# A three-helix minibinder for the putative N-acetyltransferase YjaB

The target is the putative N-acetyltransferase YjaB from Halomonadaceae.

Target sequence: MIRPAAKEDMPHLVDIWLRASQLAHDFIPAEFWQRRAHDMATRYLPGAETHVLELGGSIIGFAALNGDHLEALFIDPDFQRFGHGTHLMAHAMTCRERITLCVYSRNVRAVSFYRRLGFQSVEDRLEPLSGESETLMAWCRQPNVE

Starting design: GDDDDDDDDEEEAFTHMFMRFMMRMFMMRLREKARRSRRRSRRERREEERRAMRLFHRMYMPDPDSNPEEAARQFMRLMRSLLR

Folding the sequences together gives this model.
């Protein structure tokens, strides 16, 4: 169901990313995202540890980590709202002692969601270009099963 | 019920992570392109980067004064110019 990404998966991962981007930001022309697809495929995803979620032989989502930091998580728009993102996160948690992520502090719903998954706020800081407050959050494996 | 609210919160959380990731990707690419080209002054470049970031935040986190569609058009024009 969930496995490490293979080199051959890259076109599918980029396609999921493109379609998710267009859905979330429909006021931005698709051409803009398509022009970034090369960078996504050649610069950002190859350096990440990527886990893919498959259903029926099809990739429907992926999570990208850089060390312990969760950089990105994408679900195929046709499969959103079924808990697959949480499934990918839970899998990443089985593979790590600790996961970190950043979220803008004003996004109270996202902060609350991550807290329900066991993340805790570690540090507040200003994002230097925007001036927006962001929170570094961390999840650490509990020593109940060591 | 609460499960539906959790799914909406899941979508919000991952959409936010996605937006932040995209901005970081754009800014990294912009800086890499600047290093490789004979560019305008560093000051002018930094001002363009700040303008791009402000426009992106207008689209992403609109306030009552903003026109997010106009901000998106201006952002797209600016990014096309800076990333060519």
């Amino acid at each position: 169901m969930i496995r490490p990404a293979a080199k051959e998966d890259m076109p599918h991962l980029v396609d999921i990313w493109l379609r998710a981007s267009q859905l979330a930001h429909d006021f931005i022309p698709a051409e803009f995202w398509q022009r970034r697809a090369h960078d996504m495929a050649t610069r950002y995803l190859p350096g990440a540890e990527t886990h893919v979620l498959e259903l029926g032989g099809s990739i429907i989502g992926f999570a990208a980590l850089n060390g312990d930091h969760l950089e990105a998580l994408f679900i195929d728009p046709d499969f959103q709202r079924f808990g697959h993102g949480t499934h990918l996160m839970a899998h990443a948690m089985t593979c790590r002692e600790r996961i970190t992520l950043c979220v803008y502090s004003r996004n109270v719903r996202a902060v609350s969601f991550y807290r329900r998954l066991g993340f805790q706020s570690v540090e507040d800081r200003l994002e230097p270009l925007s001036g927006e407050s962001e929170t570094l959050m961390a999840w650490c494996r509990q020593p109940n099963v060591e | 019920g609460d499960d539906d609210d959790d799914d909406d919160d899941e979508e919000e959380a991952f959409t936010h992570m996605f937006m932040r990731f995209m901005m970081r990707m754009f800014m990294m690419r912009l800086r890499e392109k600047a290093r490789r080209s004979r560019r305008r002054s560093r000051r002018e470049r930094r001002e363009e980067e700040r303008r791009a970031m402000r426009l992106f935040h207008r689209m992403y986190m609109p306030d009552p004064d903003s026109n997010p569609e106009e901000a998106a058009r201006q952002f797209m024009r600016l990014m096309r110019s800076l990333l060519r």

Every structure and effect reported here comes from computation rather than measurement.

The 84-residue binder makes most of its contacts through helix 1. That helix's acidic N-terminal end meets target R81, R109 and R116, while binder F14, M17, F18, F21 and F26 lie along a largely hydrophobic surface that includes target W17, F32, W33, L73 and F74. Helix 2 reaches the target loop around L129, and helix 3 covers target F27 to F32. Mutations are always in the binder, and each candidate is compared with the working design, the best so far.

## The acidic end and aromatic face of helix 1

D8→E with M23→Q: likely a better binder than the starting design. Binder D8 pairs with target R81, whereas the longer E8 forms a salt bridge with target R109. M23 has no steady partner, but Q23 hydrogen-bonds to target Y104. Either new polar contact could account for the gain, and both mutations enter the working design.

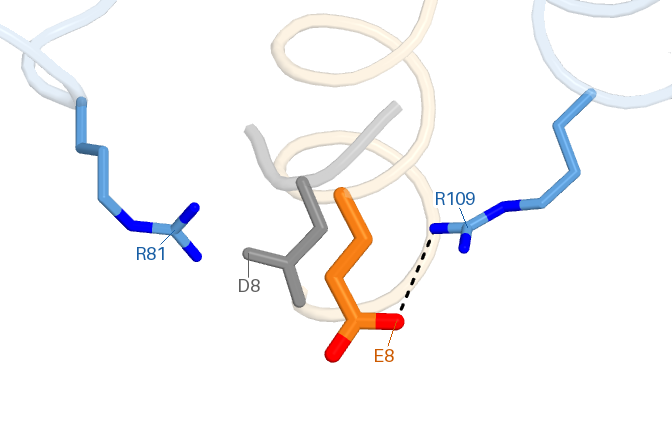
D8→E near target R81 and R109, with the old side chain gray, the new one orange and target residues blue, as in every close-up. Throughout, dashed lines are the polar contacts of just the one model drawn; only those that persist from model to model count as bonds in the text.

The binder bearing E8→W and E10→W is predicted to fall far below the working design. It has no reliable modelled placement, so only the old contacts are informative. Tryptophan cannot reproduce the salt bridge from E8 to target R109, and it is a bulky substitute for E10, which hydrogen-bonds to target T86. Both mutations are dropped.

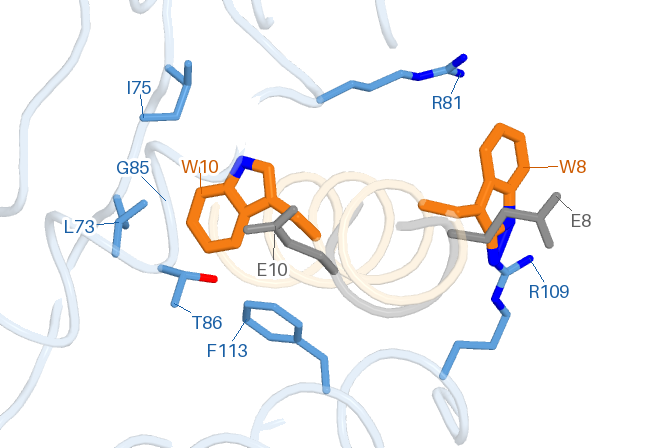
E8→W and E10→W, with target R81, G85, T86, R109 and F113.

The predicted effect of D9→Y and F18→Y on binding is strongly negative. The complex is too uncertain to read. Binder D9 normally pairs with target R109 and R116, and F18 rests against target S21 and F74. Removing that charge or adding a hydroxyl to the ring could each be costly; neither change is kept.

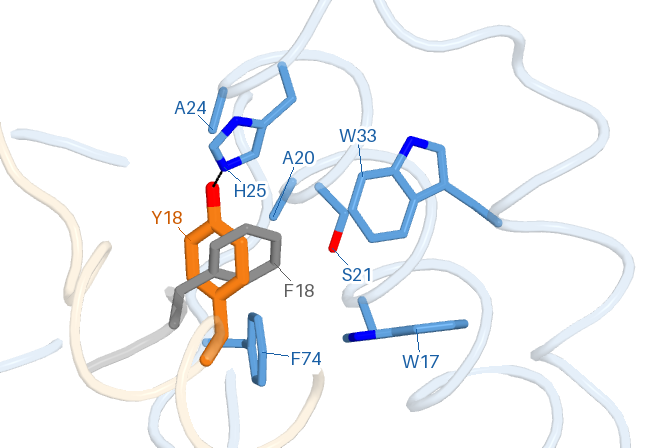
F18→Y among target W17, S21, W33 and F74.

F26→N with E69→Q: likely a much poorer binder than the working design. No dependable binding mode emerges. Binder F26 lies against target F32, W33 and R36, and E69 touches target F27. Replacing a ring with a small amide plausibly leaves the aromatic patch uncovered, though the mutations are not tested apart. The working design stands.

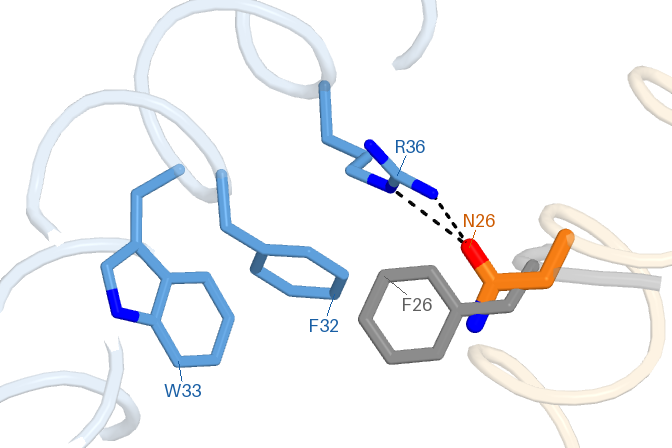
F26→N beside target F32, W33 and R36.

## The middle of helix 1

The binder bearing T15→R and M17→Q is predicted to outperform the working design. T15 has no lasting contact, while R15 hydrogen-bonds to target H25. M17 touches target L70 through L73 and Y114; Q17 retains L73 and hydrogen-bonds to Y114. This suggests that the site accepts a polar side chain that finds a partner. Both mutations carry forward.

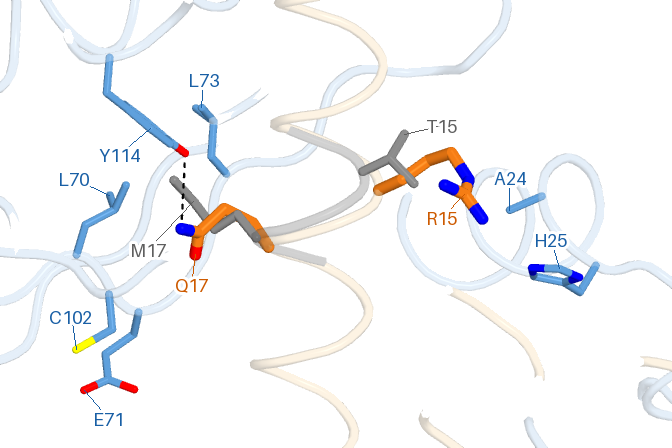
T15→R and M17→Q, with target H25, L73 and Y114.

The computed effect of F18→L and F56→D on binding is strongly negative. The binder cannot be placed with confidence. F18 sits among target W17, S21, W33 and F74, while F56 only grazes W33. Leucine may fill that aromatic site poorly, or aspartate may destabilize helix 2. Both are discarded.

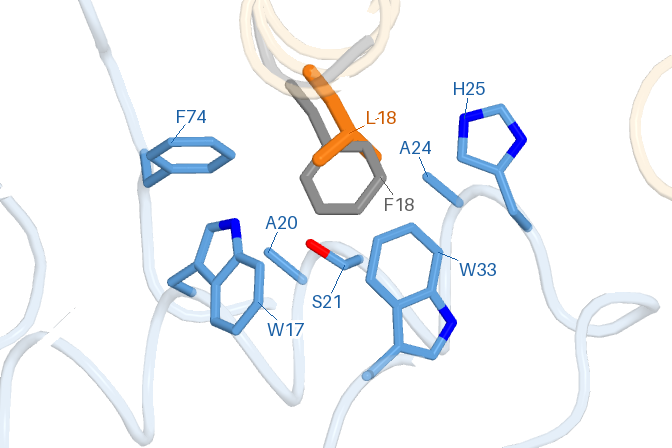
F18→L among target W17, S21, W33 and F74.

F21→M with A72→L: likely on par with the working design. Binder M21 keeps the neighbors of F21, namely target W17, M40, Y44, A72 and F74, so a flexible hydrophobic chain seems able to replace the ring. Binder L72 adds target I28 to the existing F27 contact, without net benefit. Neither is adopted.

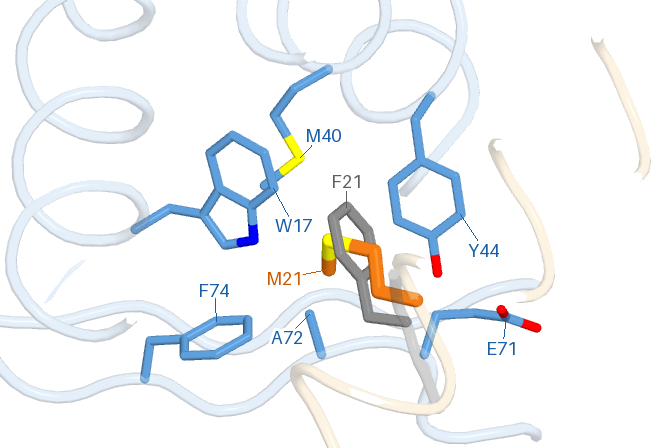
F21→M among target W17, M40, Y44, A72 and F74.

The binder bearing Q23→S and M27→L is expected to underperform the working design. Binder L27 still touches target L129, as M27 does, but S23 loses the hydrogen bond to target Y104. Serine's short reach is the more apparent explanation, although it is not isolated. Q23 and M27 stay.

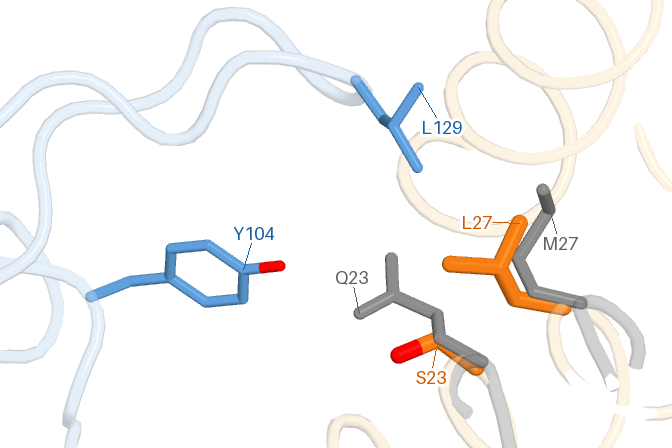
Q23→S and M27→L, with target Y104 and L129.

## The loop around target R81 and the charged flanks

The predicted effect of E11→Q and F14→L on binding is positive. Binder Q11 trades a salt bridge with target R81 for hydrogen bonds to both Q80 and R81. L14 keeps the contacts of F14 with target L73, I75 and Q80 but leaves G85, against which binder E10 now settles. The smaller side chain may ease the fit along this loop. Both mutations join the working design.

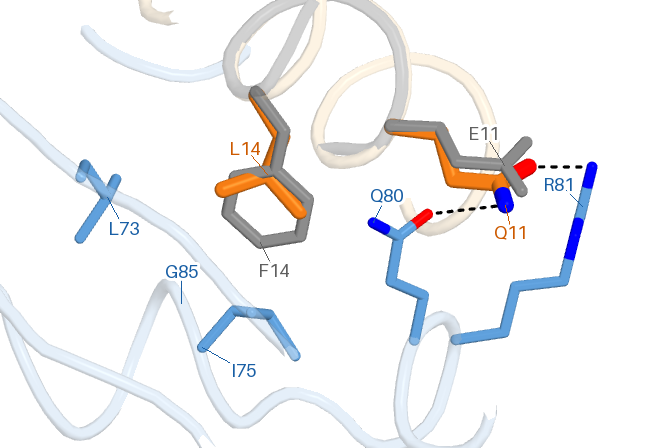
E11→Q and F14→L, with target L73, I75, Q80, R81 and G85.

D7→W with E10→N: likely a poorer binder than the working design. Binder W7 touches target R81 just as D7 does. E10 hydrogen-bonds to the backbone of target G85 and T86, but N10 retains only a contact with target F113. A carboxylate suits backbone NH groups at the start of a helix, and the shorter, neutral amide probably cannot substitute. Neither is kept.

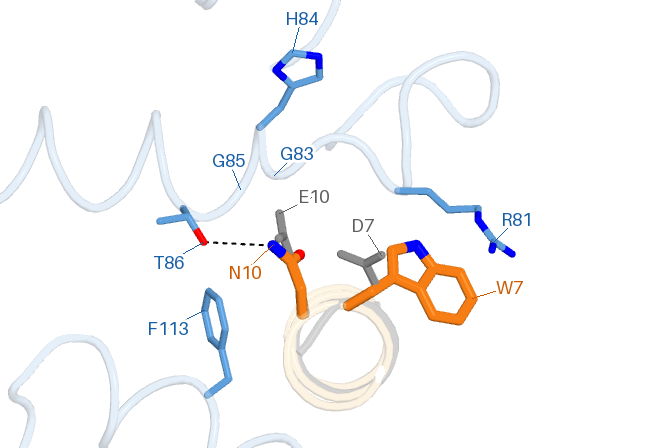
D7→W and E10→N, with target R81, G85, T86 and F113.

The binder bearing R29→E and H57→V is predicted to outperform the working design. Binder R29 pairs with target D39 but lies near the like charge of R43; E29 pairs with target R36 instead. V57 keeps the contacts of H57 with target Y104 and S130 while losing E132. Relief of repulsion may contribute, though so may the valine. Both carry forward.

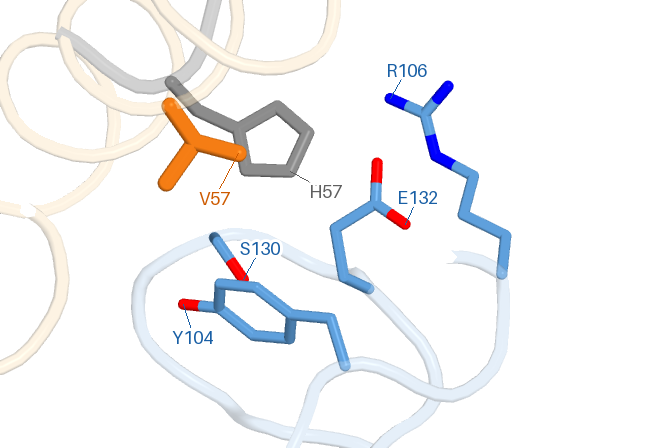
H57→V near target Y104, S130 and E132.

The modelled effect of E10→D and R20→L on binding is negative. Binder D10 keeps the charge of E10 yet loses the backbone hydrogen bonds to target G85 and T86, suggesting that length matters here. L20 still lies against target Y104 but forfeits the salt bridge from R20 to target E134. Either loss could be responsible, and both mutations are dropped.

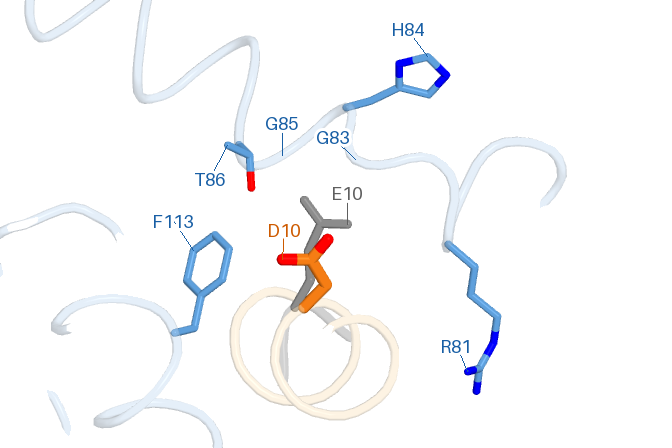
E10→D beside target G83, G85, T86 and F113.

## The central groove and its rims

D6→E with F21→N: likely a poorer binder than the working design. Binder E6 touches target R116 without the salt bridge that D6 makes. N21 hydrogen-bonds to target W17 but gives up the contacts of F21 with target M40, L45, A72 and F74. Together with the methionine candidate, this suggests that position 21 needs hydrophobic bulk. The working design is unchanged.

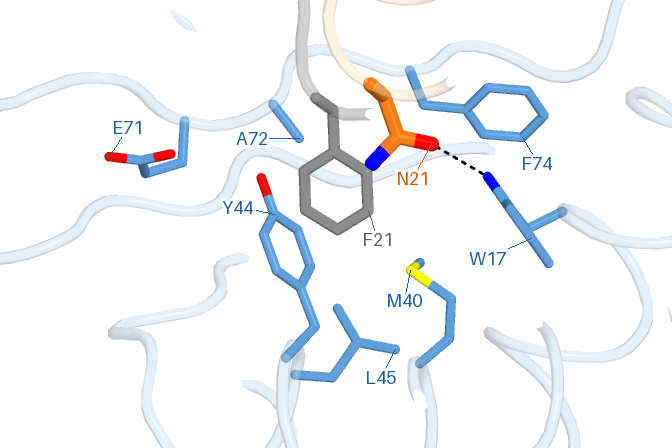
F21→N among target W17, M40, L45, A72 and F74.

The binder bearing R15→I and R24→K is expected to perform like the working design. R15 by now only brushes target A24, whereas I15 rests on target L23 and A24. Binder K24 preserves the salt bridge to target E71 but loses the backbone hydrogen bond made by R24. These changes may be minor or may cancel, and neither is adopted.

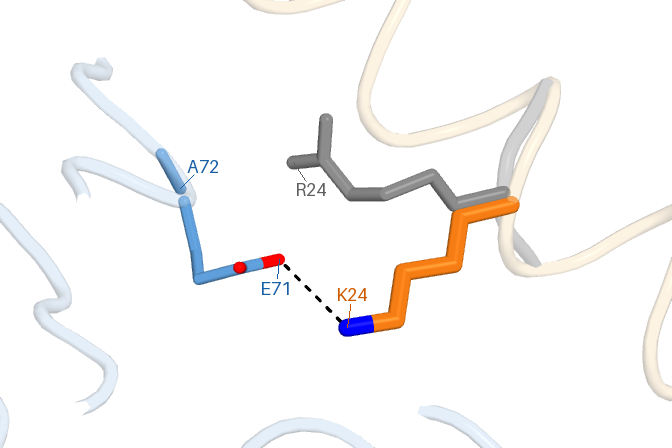
R24→K beside target E71 and A72.

The predicted effect of E8→Y and H16→L on binding is strongly negative. Binder Y8 keeps the contact of E8 with target R109 and adds a hydrogen bond to target R81. H16 fits against target V103, Y104 and N107 and hydrogen-bonds to the Y104 backbone; L16 retains only N107. Losing the imidazole looks the likelier cause, though it is not tested alone. Both are discarded.

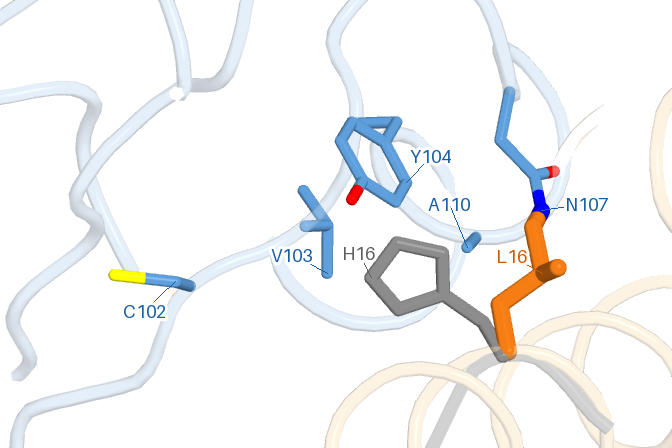
H16→L near target V103, Y104 and N107.

E10→D with F18→Y: likely a poorer binder than the working design. Binder D10 again loses the bonds to target G85 and T86, despite gaining a salt bridge with target R116. Y18 hydrogen-bonds to target Q80 and the I75 backbone but leaves the W17 and W33 contacts of F18. The hydroxyl may draw the ring away from its aromatic neighbors. E10 and F18 remain.

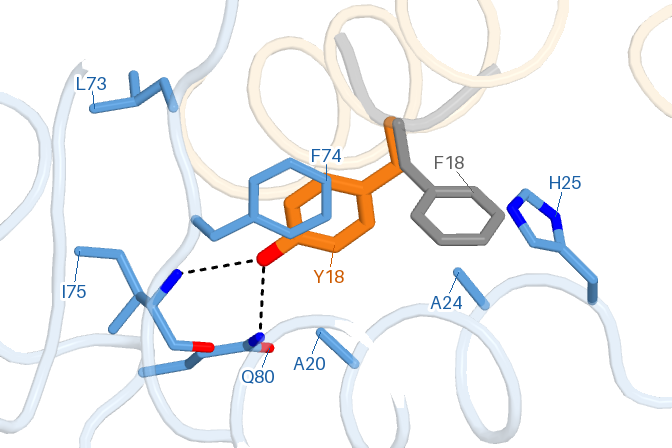
F18→Y near target A24, F74, I75 and Q80.

The binder bearing Q11→T and P68→F is predicted to underperform the working design. Binder T11 hardly reaches target Q80 and R81, to which Q11 hydrogen-bonds. F68 touches target F27, as P68 does. The shorter side chain at position 11 may explain the decline, although replacing proline could also alter helix 3. Neither is kept.

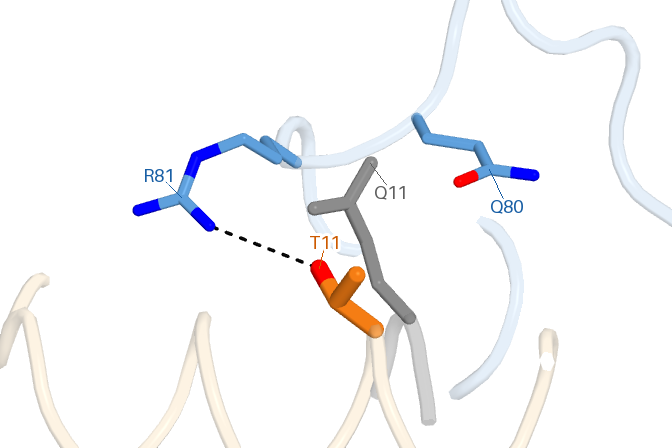
Q11→T beside target Q80 and R81.

The computed effect of F26→E and P62→E on binding is negative. Binder E26 keeps target W33 but loses the contact of F26 with target F32. It also forms a salt bridge with target R36, while binder E29 loses its own and shifts toward target D39 and R43. E62 lacks even the faint contact of P62 with target R106. Charge seems a poor exchange for the ring, and both mutations are dropped.

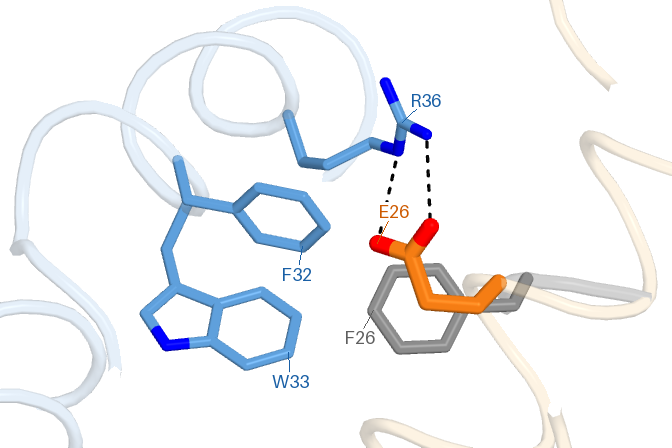
F26→E beside target F32, W33 and R36.

## The whole interface

The best design carries D8→E, E11→Q, F14→L, T15→R, M17→Q, M23→Q, R29→E and H57→V. It is predicted to bind far better than the starting design, with a confidently modelled interface.

Final design: GDDDDDDEDEQEALRHQFMRFMQRMFMMELREKARRSRRRSRRERREEERRAMRLFVRMYMPDPDSNPEEAARQFMRLMRSLLR

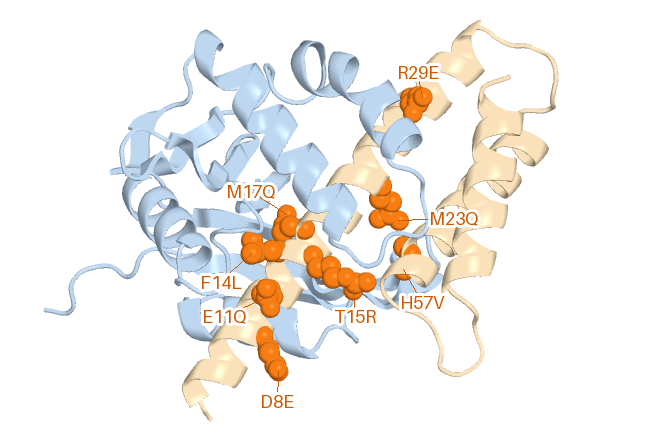
The final complex, with the target pale blue, the binder pale orange and side chains that differ from the start as orange spheres.

The predictions favor a long helix with a hydrophobic center and well-matched polar side chains around it, although paired mutations leave individual contributions uncertain. The center calls for phenylalanine at binder position 18 against target W17, W33 and F74, phenylalanine at 26 against target F32 and W33, and phenylalanine or methionine at 21. Leucine suits position 14, and hydrophobic residues on helix 3 cover target F27 to F32.

At the N-terminal end, the predictions favor aspartates at binder positions 6 and 9 facing target arginines, and glutamate at 10 to reach the backbone of target G85 and T86. Further along, they favor histidine at 16 against target Y104, and glutamines at 11, 17 and 23 for target Q80 and R81, Y114 and Y104 respectively. Binder R20 and E29 complement target E134 and R36, while position 24 accepts arginine or lysine opposite target E71.

The predictions argue against shortening the polar side chains at 10, 11 and 23, placing large aromatics at 8 to 10, replacing H16 or F18 with leucine, and introducing polar groups at 18, 21 or 26, even where those groups find a new hydrogen bond or salt bridge.